# A minibinder against a Nudix hydrolase domain

## The starting design and its site

The target is a Nudix hydrolase domain-containing protein from Pseudomonadota, and the binder is a 94-residue minibinder.

Target sequence: MASSTPESAVPAARPRVAVAAVVMRGTQVLLVGSCRSGVEGYWGFPGGKLEFGETLFQAAERELLEETGVEAVAREVLTAVDVLVGGAVRPRAHFVLIATLCDYLSGEPVAADDAESAGWFPFERLDSLPLHPDVSAIVELARQRSS

Starting design: SLKETKVPAIFKAKKDGRPVTVFNPVLLKMKDDSDDLEVEPVDGAGPGGIPREELIHILEAIIEFYEKNPEALGLTPEQMQRIRDKLERLRRQQ

The two are predicted to dock like this:
């Protein structure tokens, strides 16, 4: 009886926290491509779900390392975005995505874990990529905050 | 015959006047001998289907993705034209 009722009733309807690691090096930003969307070539920031007991910064650094092998220090929250899965009227999932500014330390990106590809992209190429719709605005915030 | 293509659509929208990001993967269904284009959520249609405003955003996102990566969807230019035509019809129904 312990597992028969609670699993069907509640957890999928609650918002969950995800984090993104925004890492810049020179005039380039780190992006990953994901097959989770079912379409090759969509690019976004490394990131994933916040685990119980982690800080936002710990999660950003962990996901970054797991997906790309890049090491960085998360320093600052840039913004938060509501992501509604399955439509805005009756979403089947809701993530609060926290974008964090991370200072690059070391490593060259090698896609791993949930990422299919990873690389450094010049800022001027972003308009020509199939991007998650928040990427360009978040990169602009990151550039303004990096000094 | 019937062609079914799974396409992610990720786009900016508004909910009660506030910006949100919507991730709504869909199944495009097209028949070779028909103008019909059906768009369904990957997890099945709910009551009432996809609201018109969201369908417009979905088609816009698909077109933008195709223009930046034309080989990724496995769609012919003719099939893409059917998508463009459906978008135009939806916009005119204002």
């Amino acid at each position: 009886m312990a597992s028969s009722t609670p699993e069907s009733a509640v957890p999928a309807a609650r918002p969950r926290v995800a984090v993104a690691a925004v890492v810049m090096r020179g005039t380039q930003v780190l992006l990953v491509g994901s097959c989770r969307s079912g379409v090759e070539g969509y690019w976004g920031f490394p990131g994933g779900k916040l685990e119980f007991g982690e800080t936002l910064f710990q999660a950003a650094e962990r996901e970054l390392l797991e997906e790309t092998g890049v090491e960085a220090v998360a320093r600052e929250v840039l913004t938060a975005v509501d992501v509604l899965v399955g439509g805005a009227v009756r979403p089947r999932a809701h993530f609060v995505l926290i974008a964090t500014l991370c200072d690059y330390l070391s490593g060259e990106p090698v896609a791993a874990d949930d990422a299919e590809s990873a690389g450094w992209f010049p800022f001027e190429r972003l308009d020509s990529l199939p991007l998650h719709p928040d990427v360009s605005a978040i990169v602009e915030l990151a550039r303004q905050r990096s000094s | 015959s019937l062609k079914e293509t799974k396409v992610p659509a990720i786009f900016k929208a508004k909910k009660d006047g506030r910006p949100v990001t919507v991730f709504n993967p869909v199944l495009l269904k097209m028949k070779d001998d028909s103008d019909d284009l059906e768009v369904e959520p990957v997890d099945g249609a709910g009551p009432g289907g996809i609201p018109r405003e969201e369908l417009i955003h979905i088609l816009e996102a698909i077109i933008e993705f195709y223009e930046k990566n034309p080989e990724a969807l496995g769609l012919t230019p003719e099939q893409m034209q059917r998508i463009r035509d459906k978008l135009e019809r939806l916009r005119r129904q204002q």

The binder's second strand pairs with the target's backbone at Asp82, Leu84 and Gly86. Its first strand lies across target Val39, Tyr42, His132 and Pro133. Its first helix reaches both the target's Gly87–Val89 loop and the stretch from Asp127 to Pro130, while a binder loop meets target Arg92.

All structures and outcomes here are computed, and none has been confirmed by experiment. Each mutant is built on and compared with the current lead, initially the starting design.

## The two strands and the helix

The first mutant combines K12R and K15S. Binder Lys12 rests on target Pro133 and forms a salt bridge with Asp134, while Lys15 hydrogen-bonds to the backbone of Ala88. Predicted binding is far worse than that of the current lead. Neither new residue keeps a steady contact. Serine is probably too short to reach the loop, and arginine, despite its charge, does not reproduce the salt bridge.

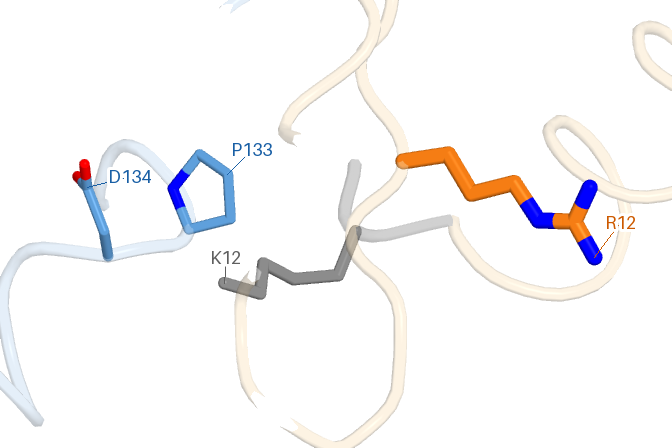
K12R beside target Pro133 and Asp134, with the old side chain gray, the new one orange and target residues blue. Dashes in these pictures mark polar contacts in a single prediction; the text goes by what most predictions agree on, which may be fewer bonds.

Next come K6F and T21I. Binder Lys6 only grazes target Val39, whereas Thr21 pairs with the Asp82 and Leu84 backbone, touches Val83 and hydrogen-bonds to Asp134. The binder ends up with far worse predicted binding. It has no reliable pose, so its contacts cannot be read. Removing the threonine hydroxyl is a plausible cause, though K6F may contribute.

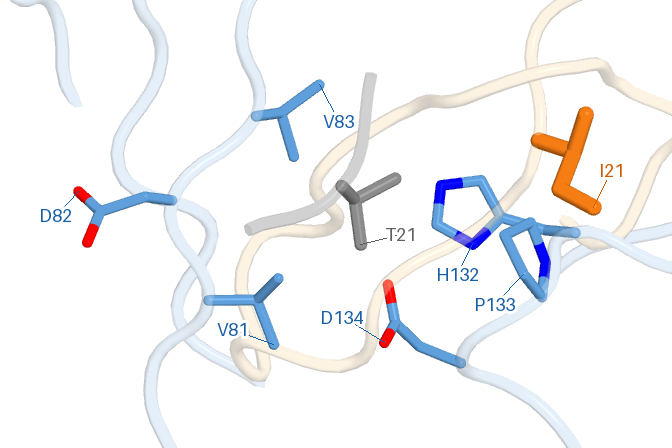
T21I, laid onto the earlier design's pose, near target Val83 and Asp134.

F23Y arrives with K68G. Binder Phe23 pairs with target Leu84 and Gly86 and leans on Val85; Lys68 hydrogen-bonds to the Asp127 backbone and lies against Leu129 and Pro130. The short version: likely much weaker binding, as modelled. Tyr23 keeps its contacts and adds target Val39 and a bond to the Ser37 backbone, and binder Asn69 picks up Pro130. Gly68 loses its hold entirely and may also loosen the helix, making it the likelier cause.

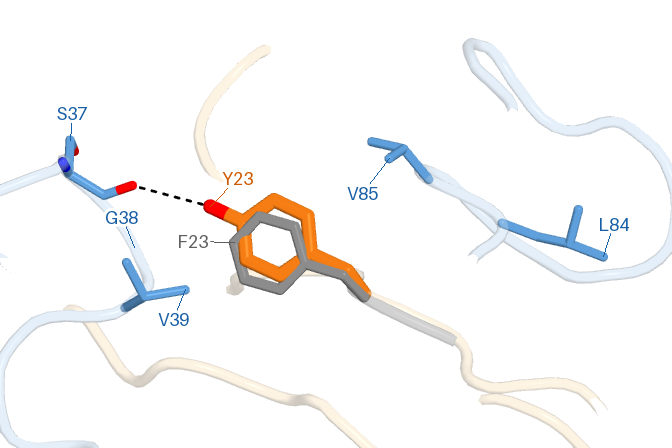
F23Y among target Ser37, Val39, Leu84 and Val85.

## Around Tyr42 and Arg92

The next mutant carries I10F and F11Y. Binder Ile10 sits against target Tyr42, His132 and Pro133, and Phe11 just brushes Pro133. Incorporating the pair is predicted to boost affinity, and both are carried forward. Phe10 keeps all three partners and bonds to Tyr42 through its backbone, while Tyr11 remains peripheral. Binder Thr21 gains Pro133, and Phe23 loses Val85. An aromatic ring plausibly suits this cluster of target rings, although neither substitution is tested alone.

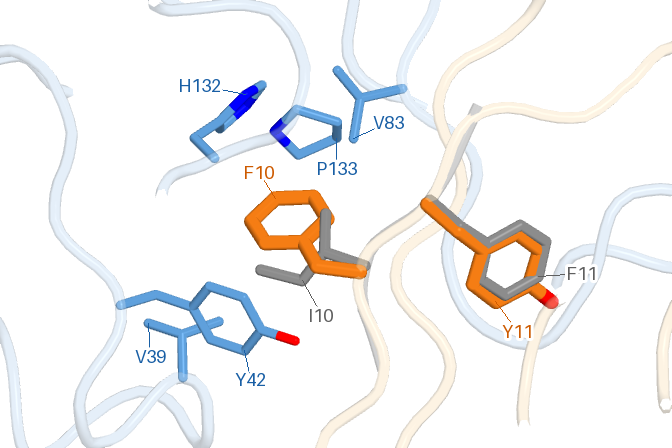
I10F and F11Y near target Tyr42, His132 and Pro133.

Y11F, a reversion, is paired with D43E. Binder Tyr11 hardly meets target Pro133, while Asp43 lies against Arg92 in a salt bridge. With these substitutions, the modelled binder appears to bind less tightly. Position 11 stays marginal, and Glu43 is left with only a bond from its backbone to Arg92. The extra methylene probably misplaces the carboxylate.

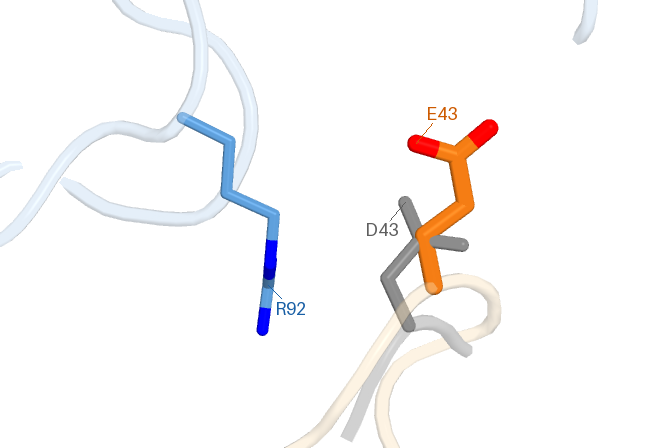
D43E beside target Arg92.

P8N and F23L follow. In the current lead, binder Pro8 touches target Tyr42, and Phe23 touches Gly38 and Val39 alongside its strand pairing. This variant is predicted to bind better and becomes the current lead. Asn8 contacts Val39 and makes a backbone hydrogen bond to Tyr42; Leu23 keeps Val39 and the pairing. Replacing proline frees a backbone NH, and leucine may fit more easily beside the valine, so either could help.

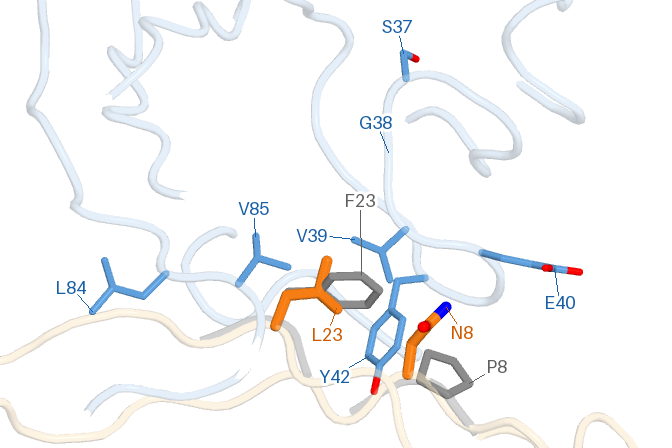
F23L and P8N near target Val39, Tyr42, Leu84 and Val85.

## The paired strand and the Ala88 loop

K15F and T21A replace two polar binder residues. Lys15 bonds to the target's Ala88 backbone, and Thr21 bonds to Asp134 while touching Val83 and Pro133. Computed binding falls far below that of the current lead. Phe15 scarcely reaches Ala88, and Ala21 retains only the strand pairing and Val83. The pose shifts, taking binder residues 8, 10 and 23 off target Val39. The two lost hydrogen bonds may have helped hold the binder in position.

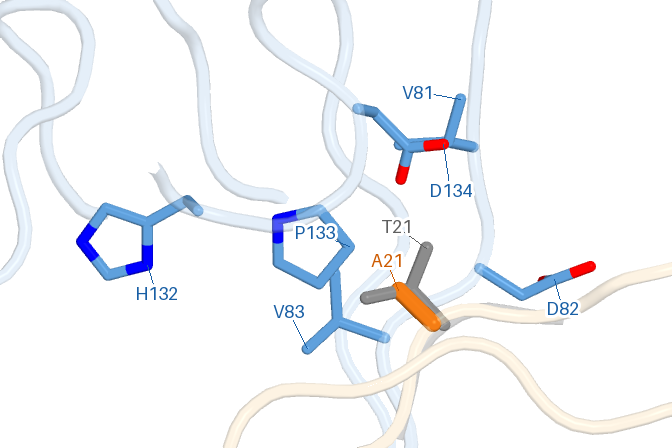
T21A beside target Val83, Pro133 and Asp134.

The following mutant combines K15R, N24Y, R52L and N69D. Binder Lys15 bonds to target Ala88, and Asn24 touches Gly86. Arg52 has no lasting contact, and Asn69 skims Gly41 and Pro130. The binder ends up binding better in the prediction, and all four substitutions stay. Arg15 bonds to the backbones of both Ala88 and Val89, and Tyr24 covers Gly86 and Gly87. Leu52 remains off the interface, and Asp69 only skims Pro130. Arginine's multiple donors and a flat ring over exposed glycines are plausible explanations, but their contributions cannot be separated.

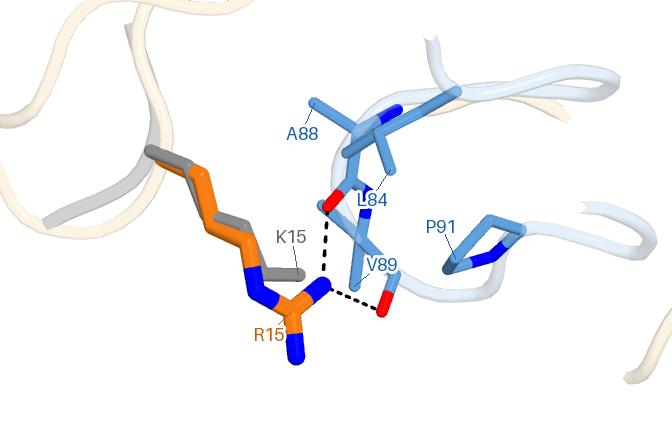
K15R beside target Ala88 and Val89.

F10M comes with V20K. Binder Phe10 now contacts target Val39, Tyr42, His132 and Pro133, and Val20 rests on Leu84. In short, the prediction is weaker binding. Met10 adds a backbone bond to Tyr42 but loses Val39, while Lys20 still touches Leu84. Binder Lys12 regains its Asp134 salt bridge, and Arg15 loses Val89. A flexible methionine may fill the site less well than a ring, and lysine may be a poorer neighbour for leucine.

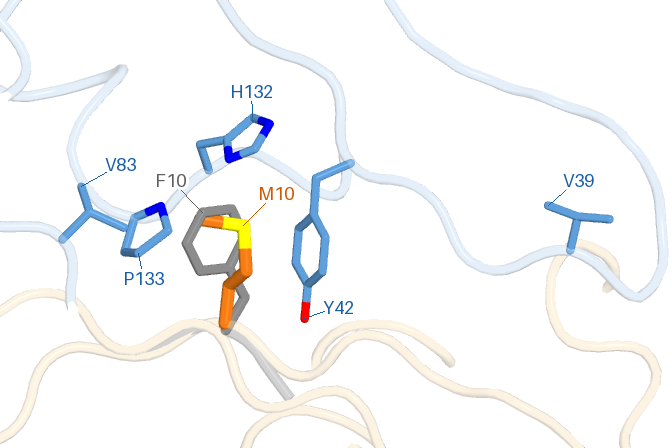
F10M among target Val39, Tyr42, His132 and Pro133.

Next are L23T and E54W. Binder Leu23 spans target Val39 and Val85, while Glu54 touches Gly87 and hydrogen-bonds to the Ala88 backbone. Incorporating both is expected to reduce affinity sharply. Thr23 keeps the pairing and Val85, but both it and binder Phe10 lose Val39. Trp54 lies on Gly87 and Val89 without the hydrogen bond. The Lys12 salt bridge reappears, but apparently cannot offset these losses.

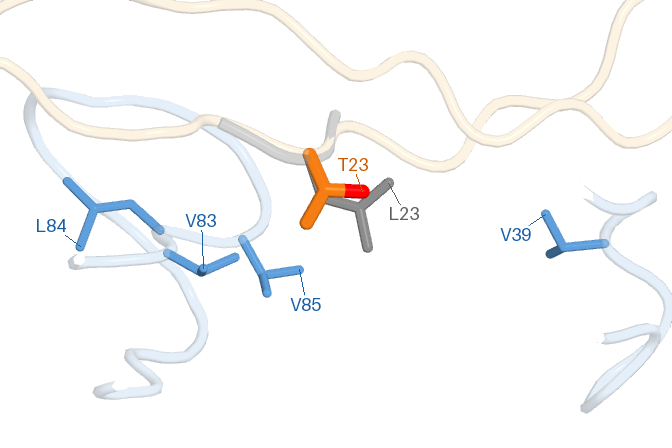
L23T between target Val39 and Val85.

## The helix contacts

E54I and K68Q both lie in the binder's first helix. Glu54 bonds to the target's Ala88 backbone; Lys68 bonds to that of Asp127 and runs along Ser128, Leu129 and Pro130. With this pair, the binder appears in the model to bind far less tightly. Ile54 makes no stable contact, and Gln68 keeps only Leu129 and Pro130. Losing a hydrogen bond at each of the helix's two contact patches probably explains the drop.

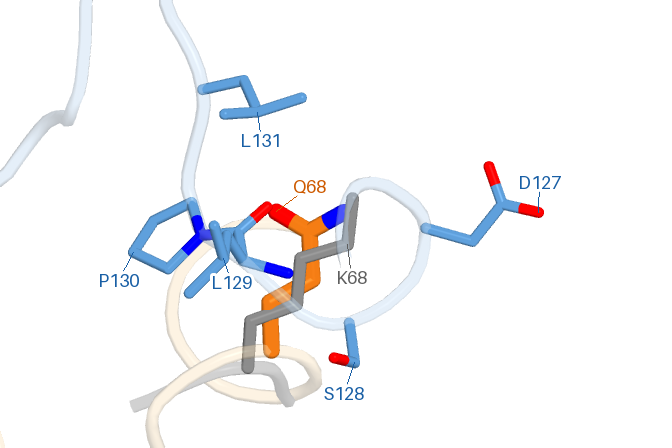
K68Q beside target Asp127, Ser128, Leu129 and Pro130.

Another mutant joins F10Y, R15L, F65W and K68I. Binder Phe10 occupies its site between target Val39 and Pro133, Arg15 bonds to Ala88 and Val89, Phe65 covers Gly41, Tyr42 and Pro130, and Lys68 bonds to Asp127. The variant is predicted to bind worse. Both new rings keep their partners, Tyr10 adds a hydrogen bond to His132, and binder Glu54 gains one to Val89. However, Leu15 merely touches Ala88 and Ile68 only Leu129. Neither side chain can donate a hydrogen bond, which probably outweighs the gains.

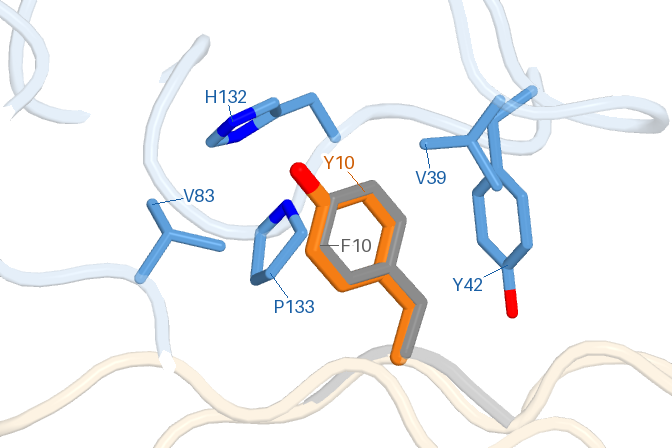
F10Y among target Val39, Tyr42, His132 and Pro133.

F65Y and K68R concern the same patch, where binder Phe65 covers target Gly41, Tyr42 and Pro130, and Lys68 bonds to Asp127. Predicted binding is about equal to that of the current lead, which is retained. Both residues keep their contacts, and each adds a hydrogen bond to the target's backbone, Tyr65 at Gly41 and Arg68 at Leu129. The contacts do not explain why these additions bring no gain.

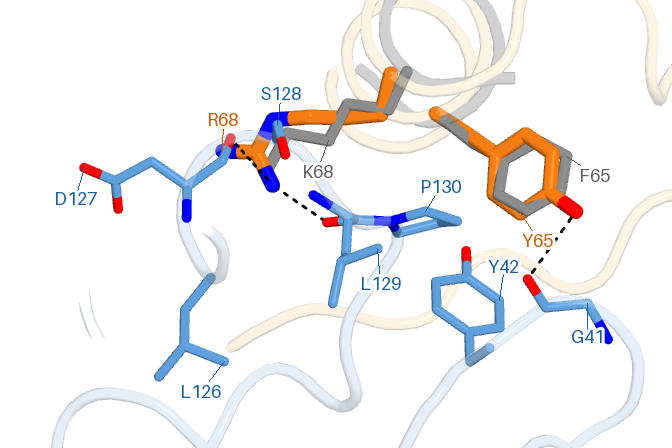
K68R and F65Y near target Gly41, Tyr42, Asp127, Leu129 and Pro130.

## The second strand and neighbouring loops

V22W, D43Y, P51L and F65Y are made together. Binder Val22 touches target Gly87 and Ala88, Asp43 pairs with Arg92, Pro51 has no regular partner, and Phe65 covers Gly41, Tyr42 and Pro130. The binder ends up with much poorer predicted binding. Trp22 instead meets Leu84, Gly86 and Pro91, Tyr43 loses Arg92, and Leu51 and Tyr65 only graze Ala88 and Pro130, respectively. The pose moves, pulling binder Asn8 off Val39 and Tyr42, and Phe10 off Val39. Since Tyr65 was tolerated alongside Arg68, tryptophan's bulk and the lost salt bridge are stronger suspects.

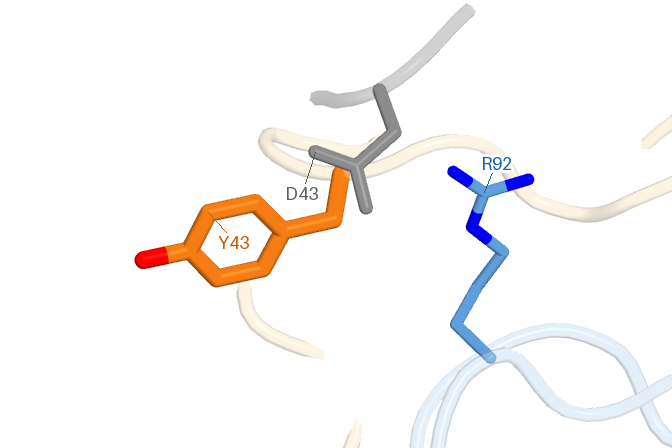
D43Y beside target Arg92.

T21L is paired with P25W. Binder Thr21 joins the strand pairing, touches target Val83 and Pro133 and bonds to Asp134; Pro25 barely meets Val85. The short version: likely weaker binding, as computed. Leu21 keeps the pairing and contacts Val81, Val83, Pro133 and Asp134, but loses the side-chain hydrogen bond, while Trp25 finds no partner. Binder Phe10 gains Val83, Lys12 trades packing on Asp134 for a salt bridge, and Asn8 loses its Tyr42 bond. A nonpolar group against Asp134 is plausibly unfavorable, though P25W may contribute.

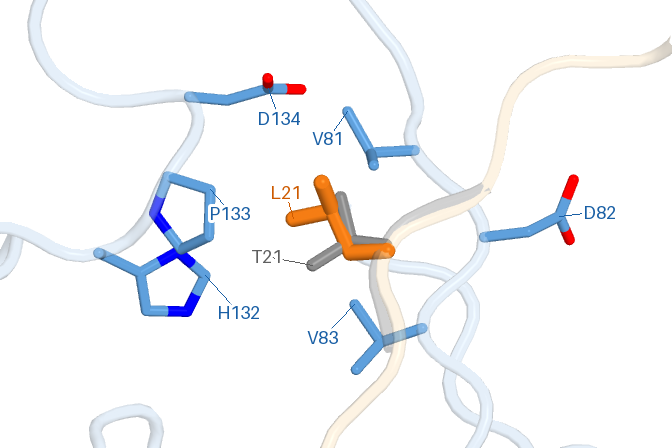
T21L among target Val81, Val83, Pro133 and Asp134.

## What this target wants

The best design overall carries P8N, I10F, F11Y, K15R, F23L, N24Y, R52L and N69D. It is predicted to bind far better than the starting design, with a confidently modelled interface.

Final design: SLKETKVNAFYKAKRDGRPVTVLYPVLLKMKDDSDDLEVEPVDGAGPGGIPLEELIHILEAIIEFYEKDPEALGLTPEQMQRIRDKLERLRRQQ

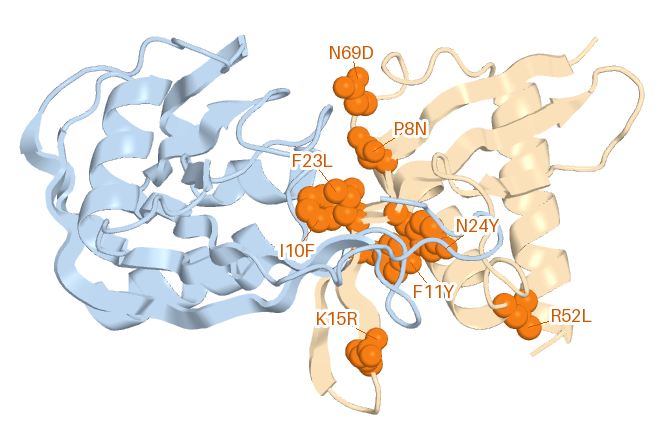
The final complex, with the target pale blue, the binder pale orange and side chains that differ from the start shown as orange spheres.

The predictions favor a binder strand paired with target Asp82, Leu84 and Gly86. Along it, they favor threonine at 21 for Asp134, compact valines at 20 and 22, leucine at 23 between Val39 and Val85, and tyrosine at 24 over the glycines. On the first strand, the favored set is Asn8 and Phe10 around target Val39 and Tyr42, with Lys12 beside Pro133 and Asp134. An aromatic residue at binder position 65 covers Tyr42 and Pro130.

Around this core, the predictions favor long, basic donors for the target's exposed backbone: arginine at 15 and lysine or arginine at 68. They also favor Asp43 opposite target Arg92 and Glu54 at the Ala88 loop.

The changes to avoid are nonpolar replacements at binder positions 15, 21, 43, 54 and 68, and shifts that pull the binder off target Val39. Every mutant with such a change has weaker predicted binding, even where it adds packing. Because substitutions always come in groups, these preferences for individual positions remain inferences.